Engineer: The target is an NTF2 fold immunity protein domain-containing protein from Sphingomonas: MSEKEVVSIYQSFSSEMKLWNDKFYILMEESAANHRKQVVHELIPIFDRYVWEDAKRRDERLVSPSTEDPCDYDPETNTIEKIESSESDFVIFIQTHSGLENLFRYTFKKRNENWKLSRRDIFLETKKKWMLHHI

The starting minibinder is: SDAFVQFKVAKLLREVLAMAAQGEGPAVEFAKSFYRYDLIQLRDYVANNKTLAPAVKAESLALLDSAMREHVGEEDN

Modelled complex:
Amino acid sequence: MSEKEVVSIYQSFSSEMKLWNDKFYILMEESAANHRKQVVHELIPIFDRYVWEDAKRRDERLVSPSTEDPCDYDPETNTIEKIESSESDFVIFIQTHSGLENLFRYTFKKRNENWKLSRRDIFLETKKKWMLHHI
Amino acid sequence: SDAFVQFKVAKLLREVLAMAAQGEGPAVEFAKSFYRYDLIQLRDYVANNKTLAPAVKAESLALLDSAMREHVGEEDN
Repeated sequence: MSEKEVVSIYQSFSSEMKLWNDKFYILMEESAANHRKQVVHELIPIFDRYVWEDAKRRDERLVSPSTEDPCDYDPETNTIEKIESSESDFVIFIQTHSGLENLFRYTFKKRNENWKLSRRDIFLETKKKWMLHHI
Repeated sequence: SDAFVQFKVAKLLREVLAMAAQGEGPAVEFAKSFYRYDLIQLRDYVANNKTLAPAVKAESLALLDSAMREHVGEEDN
């Protein structure tokens, strides 16, 4: 069933992003300039596996990589609040429970039998609106 | 918590100021657009946070608004 497949893809992507983030967080806090190339080098294969080449704001993370503590991608603590599906889109709403406690919306699209991420949005509570967010 | 918010605000401001210190150029213009989103996001969190001490909230919002105005600029519609 597509729901189980896409949820599994989201969880795998989220796990790899967390491992990448946590590996580099201290190094990037110490010196972003010294670690930028390796940080991007290790991010690229994650993006290639899970994120469409034309995903919105995809390349910003590759040009100006960033890490956070705690990471927005945390499959152990984040919860799926809602899923909306259509013929070609699968939208997963994720509530984070640490850090800034954001509500995110991940849109996955199916192309050539593959599901990959096409955009991430963040909910702005004060405006009651979704804003496009980088991956 | 108040301390967590103060830490996040200070960290973002430090990054914005480091960007501003680089002067002008395409890399700085790209960084401005990136930090604009970060400032919007953190401001939204602070403004909607119901557990912050009023003084911490007010100071944090003022610092974020100043960073946006002085160093990054708001995006036109």

Where do they meet?

Analyst: Every structure and outcome here is a model's prediction, with no experiment behind it. The binder's first helix sets Phe4 against target Gly99 and Leu100, while its Lys8 and Lys11 pair with target Glu68 and Glu29. Its second helix runs from target Glu60 and Val63, past His133 and His134, to Leu124, Glu125 and Thr126. Each candidate makes replacements in the parent sequence, meaning the best binder so far, and is compared with it.

Engineer: Is F4Q with K8N bad news for predicted binding?

Analyst: Yes, the candidate ranks far worse. These first-helix replacements remove the ring against target Gly99 and Leu100 and the charge that pairs with target Glu68. No reliable pose emerges, and either loss could be responsible.

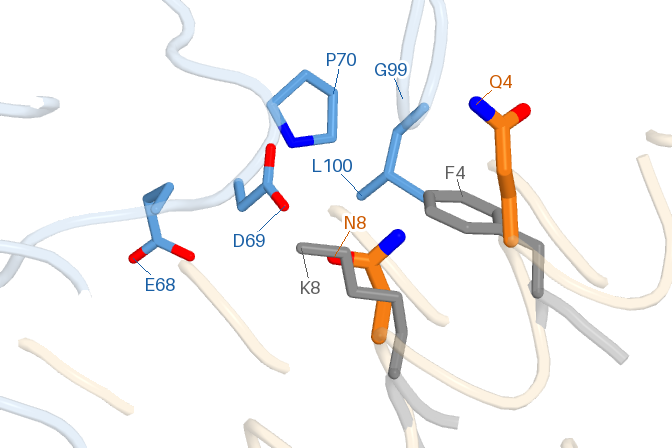
F4Q and K8N near target Glu68, Gly99 and Leu100, with old side chains gray, new ones orange and target residues blue. These views use one predicted model apiece and draw its polar contacts as dashes; the text goes by what most predictions agree on, which may be fewer bonds.

Engineer: Is Y45E likely to hurt the interaction?

Analyst: Yes, it is predicted to hurt badly. Binder Tyr45, on the second helix, rests against target Leu100, and with glutamate the binder cannot be placed confidently. A charged group is probably a poor substitute for a broad ring beside that hydrophobic side chain.

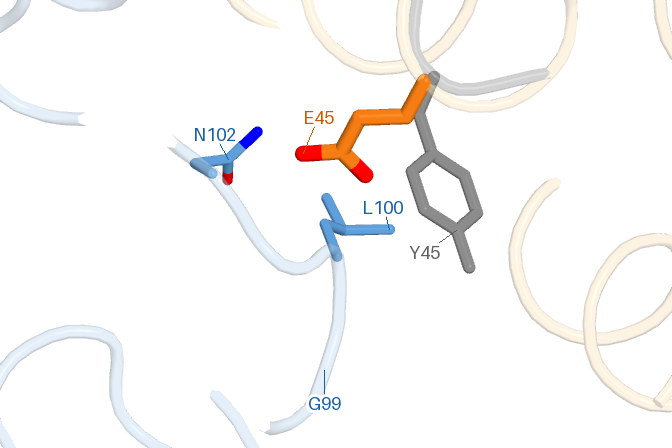
Y45E laid onto the parent's pose, beside target Gly99, Leu100 and Asn102.

Engineer: Would you expect K8A with R14N to destabilise the complex?

Analyst: Yes, the modelled complex fares far worse. On the binder's first helix, Ala8 loses the salt bridge to target Glu68, while position 14 has no lasting contact before or after. That points toward the missing lysine, although the pair does not isolate it.

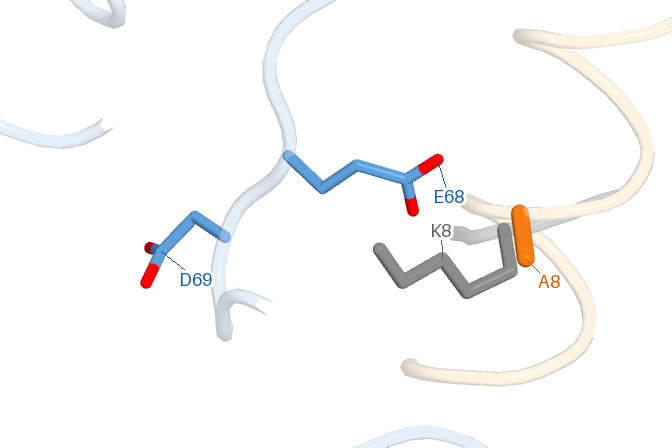
K8A beside target Glu68 and Asp69.

Engineer: True or false: with Y45L, predicted binding falls below that of the parent sequence.

Analyst: True, far below. Leucine replaces the ring that lies on target Leu100, and the pose becomes uncertain. Hydrophobic character alone seems insufficient here, so tyrosine's reach or flat shape may matter.

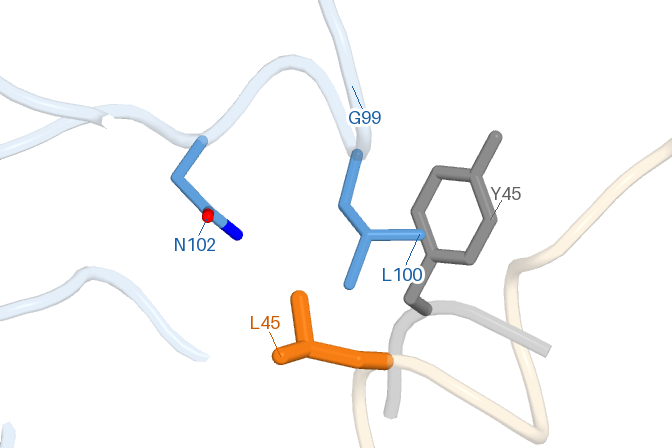
Y45L beside target Gly99, Leu100 and Asn102.

Engineer: Is K8G with L42V bad news for binding?

Analyst: Yes, the prediction is far worse, with no dependable pose. Glycine removes the salt bridge to target Glu68 and may loosen the first helix. On the second, binder Leu42 only grazes target Leu100, and valine is shorter and less suited to helices. Their effects cannot be separated. The starting design remains the parent sequence.

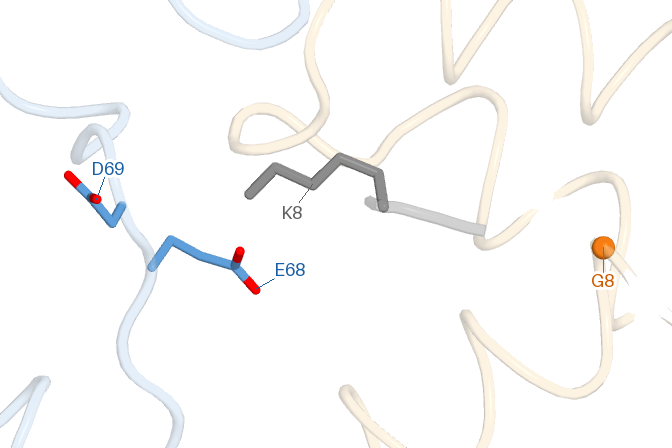
K8G laid onto the parent's pose, beside target Glu68 and Asp69.

Engineer: Are F30R and N48R together likely to hurt the interaction?

Analyst: No, they are predicted to help greatly, and both enter the parent sequence. On the binder's second helix, Arg30 keeps phenylalanine's packing against target Glu60 and Val63 and adds a salt bridge to Asp59. A long chain with a positive tip suits that acidic patch. Binder Arg48 still lies against target Glu125 and now hydrogen-bonds to the backbone of Leu100 and Glu101. Binder Lys11, Glu15 and Ser33 also gain hydrogen bonds, to target Thr67, Ser66 and Arg57 respectively. This candidate alone cannot divide the credit.

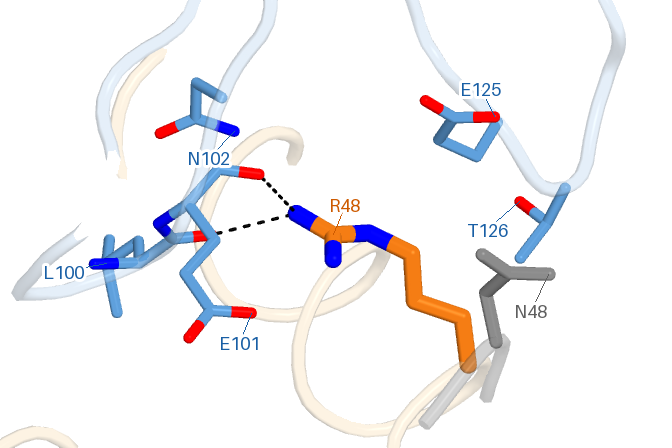
N48R among target Leu100, Glu101 and Glu125.

Engineer: Would you expect F34S to destabilise the complex?

Analyst: Yes, it is predicted to be less stable. Binder Phe34, on the second helix, nestles among target Glu60, Arg61, Ser64, Ser66 and His134. Serine only skims that surface, probably leaving a gap. The hydrogen bonds from binder Glu15 and Ser33 disappear too.

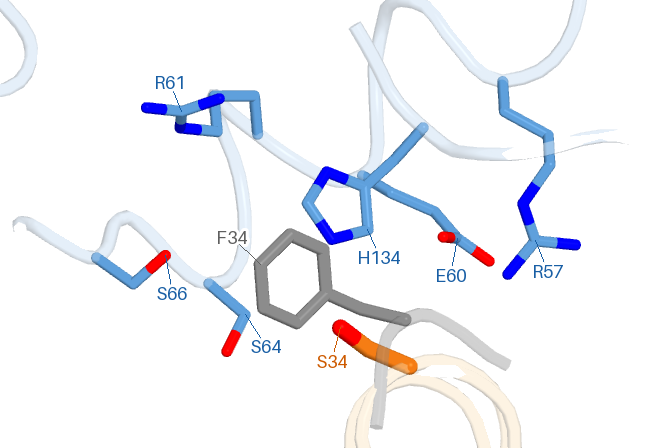
F34S among target Glu60, Arg61, Ser64, Ser66 and His134.

Engineer: True or false: with R48S, the binder is expected to bind less well than the parent sequence.

Analyst: False, predicted binding is about the same. Serine gives up the backbone hydrogen bonds to target Leu100 and Glu101, while binder Asp44 gains packing on target Glu125 and binder Glu75 pairs with target Arg57. Those contacts may compensate, or F30R may have supplied most of the earlier gain. The parent sequence keeps Arg48.

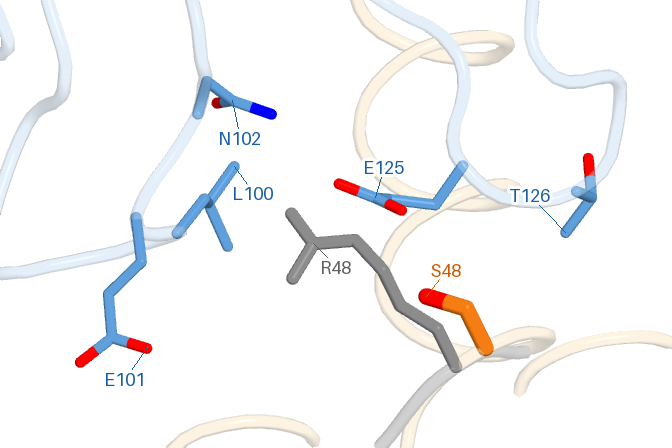
R48S near target Leu100, Glu101, Glu125 and Thr126.

Engineer: Is K8W with Q41F bad news for binding?

Analyst: Yes, it is predicted to be far worse. Binder Trp8 lies against target Glu68 and Leu100 but lacks lysine's salt bridge and its hydrogen bond to the target's Asp69 backbone. Midway along the second helix, binder Phe41 packs toward target Leu124 and Met131, losing glutamine's hydrogen bonds to Asn102 and His133. The pose shifts, and the first helix loses contacts with target Glu29 and Thr67. Bulk seems a poor trade for polar pairing, though either replacement could dominate.

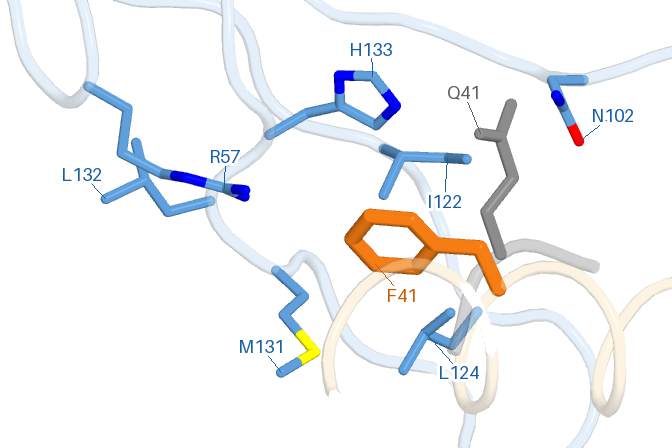
Q41F among target Asn102, Ile122, Leu124, Met131 and His133.

Engineer: Is Y37G likely to hurt the interaction?

Analyst: No, it is predicted to help, and it joins the parent sequence. Binder Tyr37, on the second helix, leans on target Arg57 and Met131, whereas glycine hardly reaches the target. Binder Arg30 gains a salt bridge to target Glu60, and binder Ser33 loses a hydrogen bond to target Arg57. Removing the ring may let the helix settle better, but the contacts do not fully explain the gain.

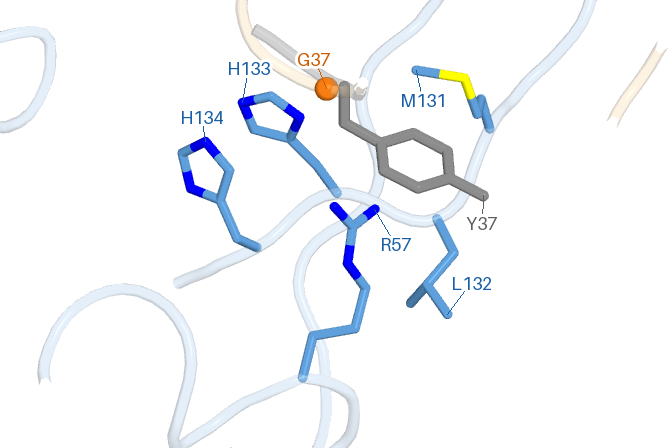
Y37G near target Arg57, Met131 and His133.

Engineer: Would you expect R14P with Y45A to destabilise the complex?

Analyst: Yes, the computed result is far worse. Binder Arg14 now has a salt bridge to target Glu29, which proline removes while probably distorting the first helix. Binder Lys8 and Glu15 also lose hydrogen bonds. Alanine at 45 still touches target Leu100 but offers much less surface than tyrosine. Both replacements are plausible causes.

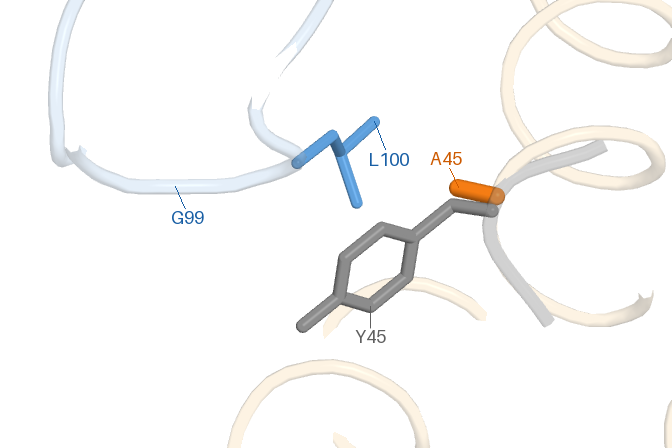
Y45A beside target Gly99 and Leu100.

Engineer: True or false: N77E weakens predicted binding relative to the parent sequence.

Analyst: False, it ranks about the same. The binder's last residue sits in a loop and makes no persistent target contact in either form, so the added charge probably has little to act on. The parent sequence keeps Asn77.

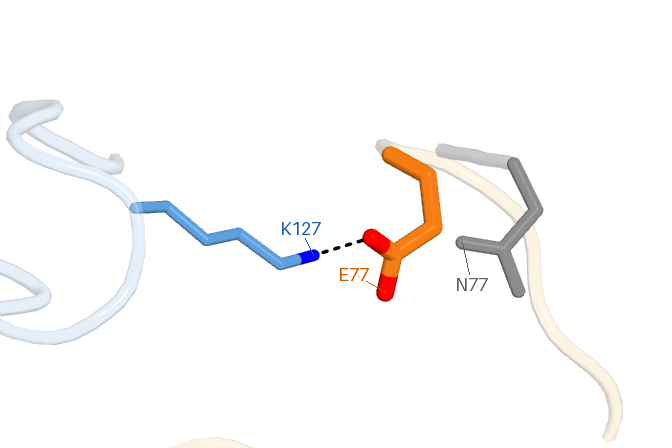
N77E with target Lys127.

Engineer: Is F7Y bad news for binding?

Analyst: No, the prediction is essentially unchanged. Binder Phe7, on the first helix, just brushes target Tyr25. Tyrosine adds a hydrogen bond to it, but binder Lys8 loses its own to the target's Asp69 backbone. These may offset each other, and the replacement is not carried forward.

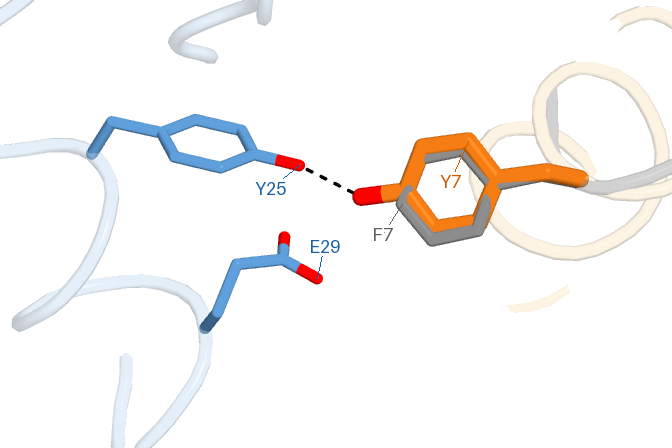
F7Y beside target Tyr25 and Glu29.

Engineer: With Gly37 now in the binder, is F34S likely to hurt the interaction?

Analyst: Yes, it is again predicted to hurt. Serine keeps the backbone hydrogen bond to target Glu60 but loses the ring's packing. Binder Glu15, Arg30 and Tyr35 also lose contacts with target Ser66, Glu60 and Ser64 respectively. In both backgrounds, the ring appears to support the contacts around it.

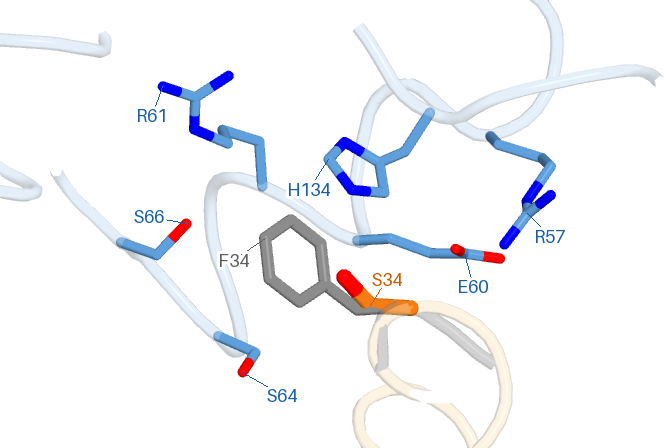
F34S near target Glu60, Ser64, Ser66 and His134.

Engineer: Would you expect R48K with H71Y to destabilise the complex?

Analyst: No, predicted stability stays about the same. Binder Lys48 rests on target Glu125 without arginine's hydrogen bonds to the target backbone, again suggesting that they are dispensable. Position 71, on the binder's third helix, has no regular target contact either way. Neither replacement is kept.

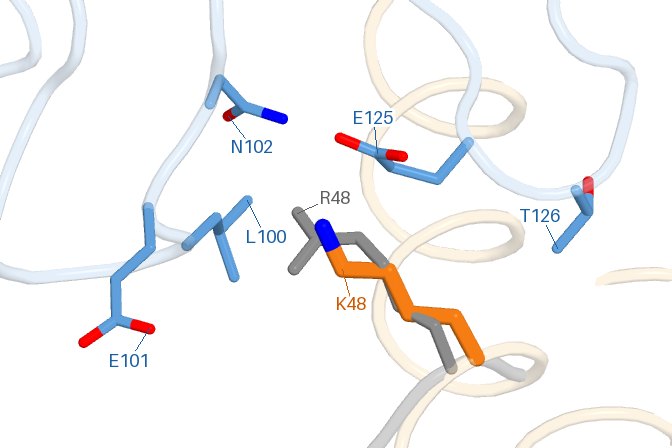
R48K near target Leu100, Glu101 and Glu125.

Engineer: True or false: with A27M and D44I, modelled binding falls short of the parent sequence.

Analyst: True, it ranks worse. Both sit on the second helix. Binder Asp44 hydrogen-bonds to the backbone of target Glu125 and Thr126 and to the Thr126 side chain, whereas isoleucine only packs against Leu124. Binder Met27 makes fuller contact with target Val63 than alanine does, and binder Arg48 gains a salt bridge to target Glu125, but binder Arg30, Ile40 and Gln41 lose contacts. Losing aspartate's hold on the loop is the likelier cause, though it is not isolated.

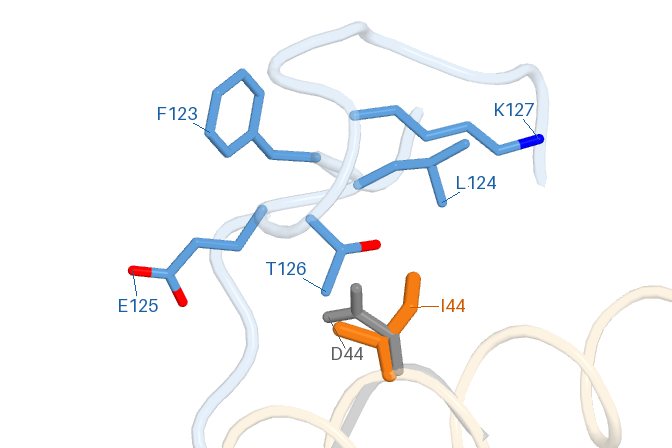
D44I beside target Leu124, Glu125 and Thr126.

Engineer: Is F7Q with R14L bad news for binding?

Analyst: No, it is predicted to make little difference. Binder Gln7 only grazes target Tyr25, as phenylalanine does. Binder Leu14 gives up the salt bridge to target Glu29, which therefore seems to contribute little. The parent sequence is unchanged.

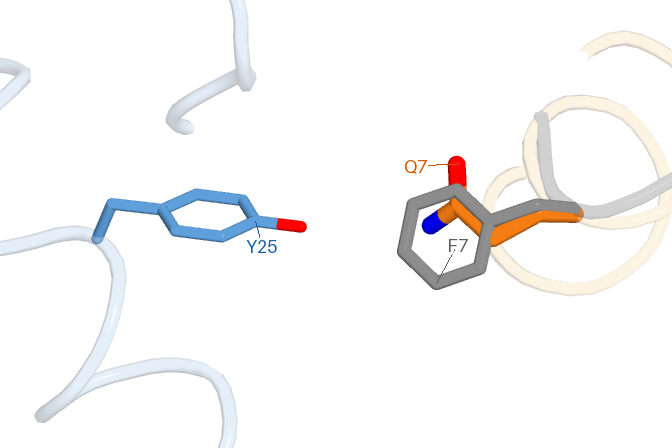
F7Q beside target Tyr25.

Engineer: Which candidate ranks best overall?

Analyst: The one carrying F30R, N48R and Y37G, which ranks far above the start and has a confidently predicted interface: SDAFVQFKVAKLLREVLAMAAQGEGPAVERAKSFYRGDLIQLRDYVARNKTLAPAVKAESLALLDSAMREHVGEEDN

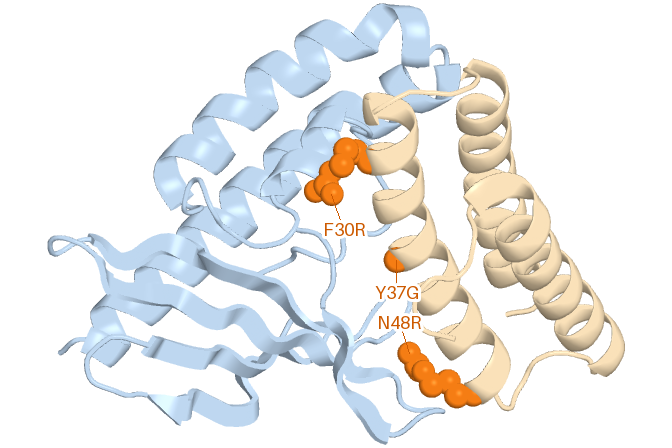
The whole final complex, with the target pale blue, the binder pale orange and side chains that differ from the start as orange spheres.

Engineer: What does this target want from a binder?

Analyst: Along the binder's second helix, the predictions favor Phe34 in the patch between target Glu60 and His134, Tyr45 against target Leu100, and glycine over tyrosine at 37. Single replacements support each of these. Paired replacements suggest, less firmly, that the binder should offer Arg30 to target Asp59 and Glu60, Gln41 to target Asn102, and Asp44 to the target's Glu125 and Thr126 loop. On the first helix, they point to binder Lys8 near target Glu68 and Asp69, and possibly binder Phe4 against target Gly99 and Leu100.

Binder positions 7, 48, 71 and 77 tolerate the alternatives tried, and 14 accepts leucine, so an extra hydrogen bond or salt bridge need not improve a design. The predictions weigh against shrinking binder Phe34 or replacing Tyr45 and, more tentatively, against trading the polar side chains at 8, 41 and 44 for hydrophobic ones or putting proline in the first helix.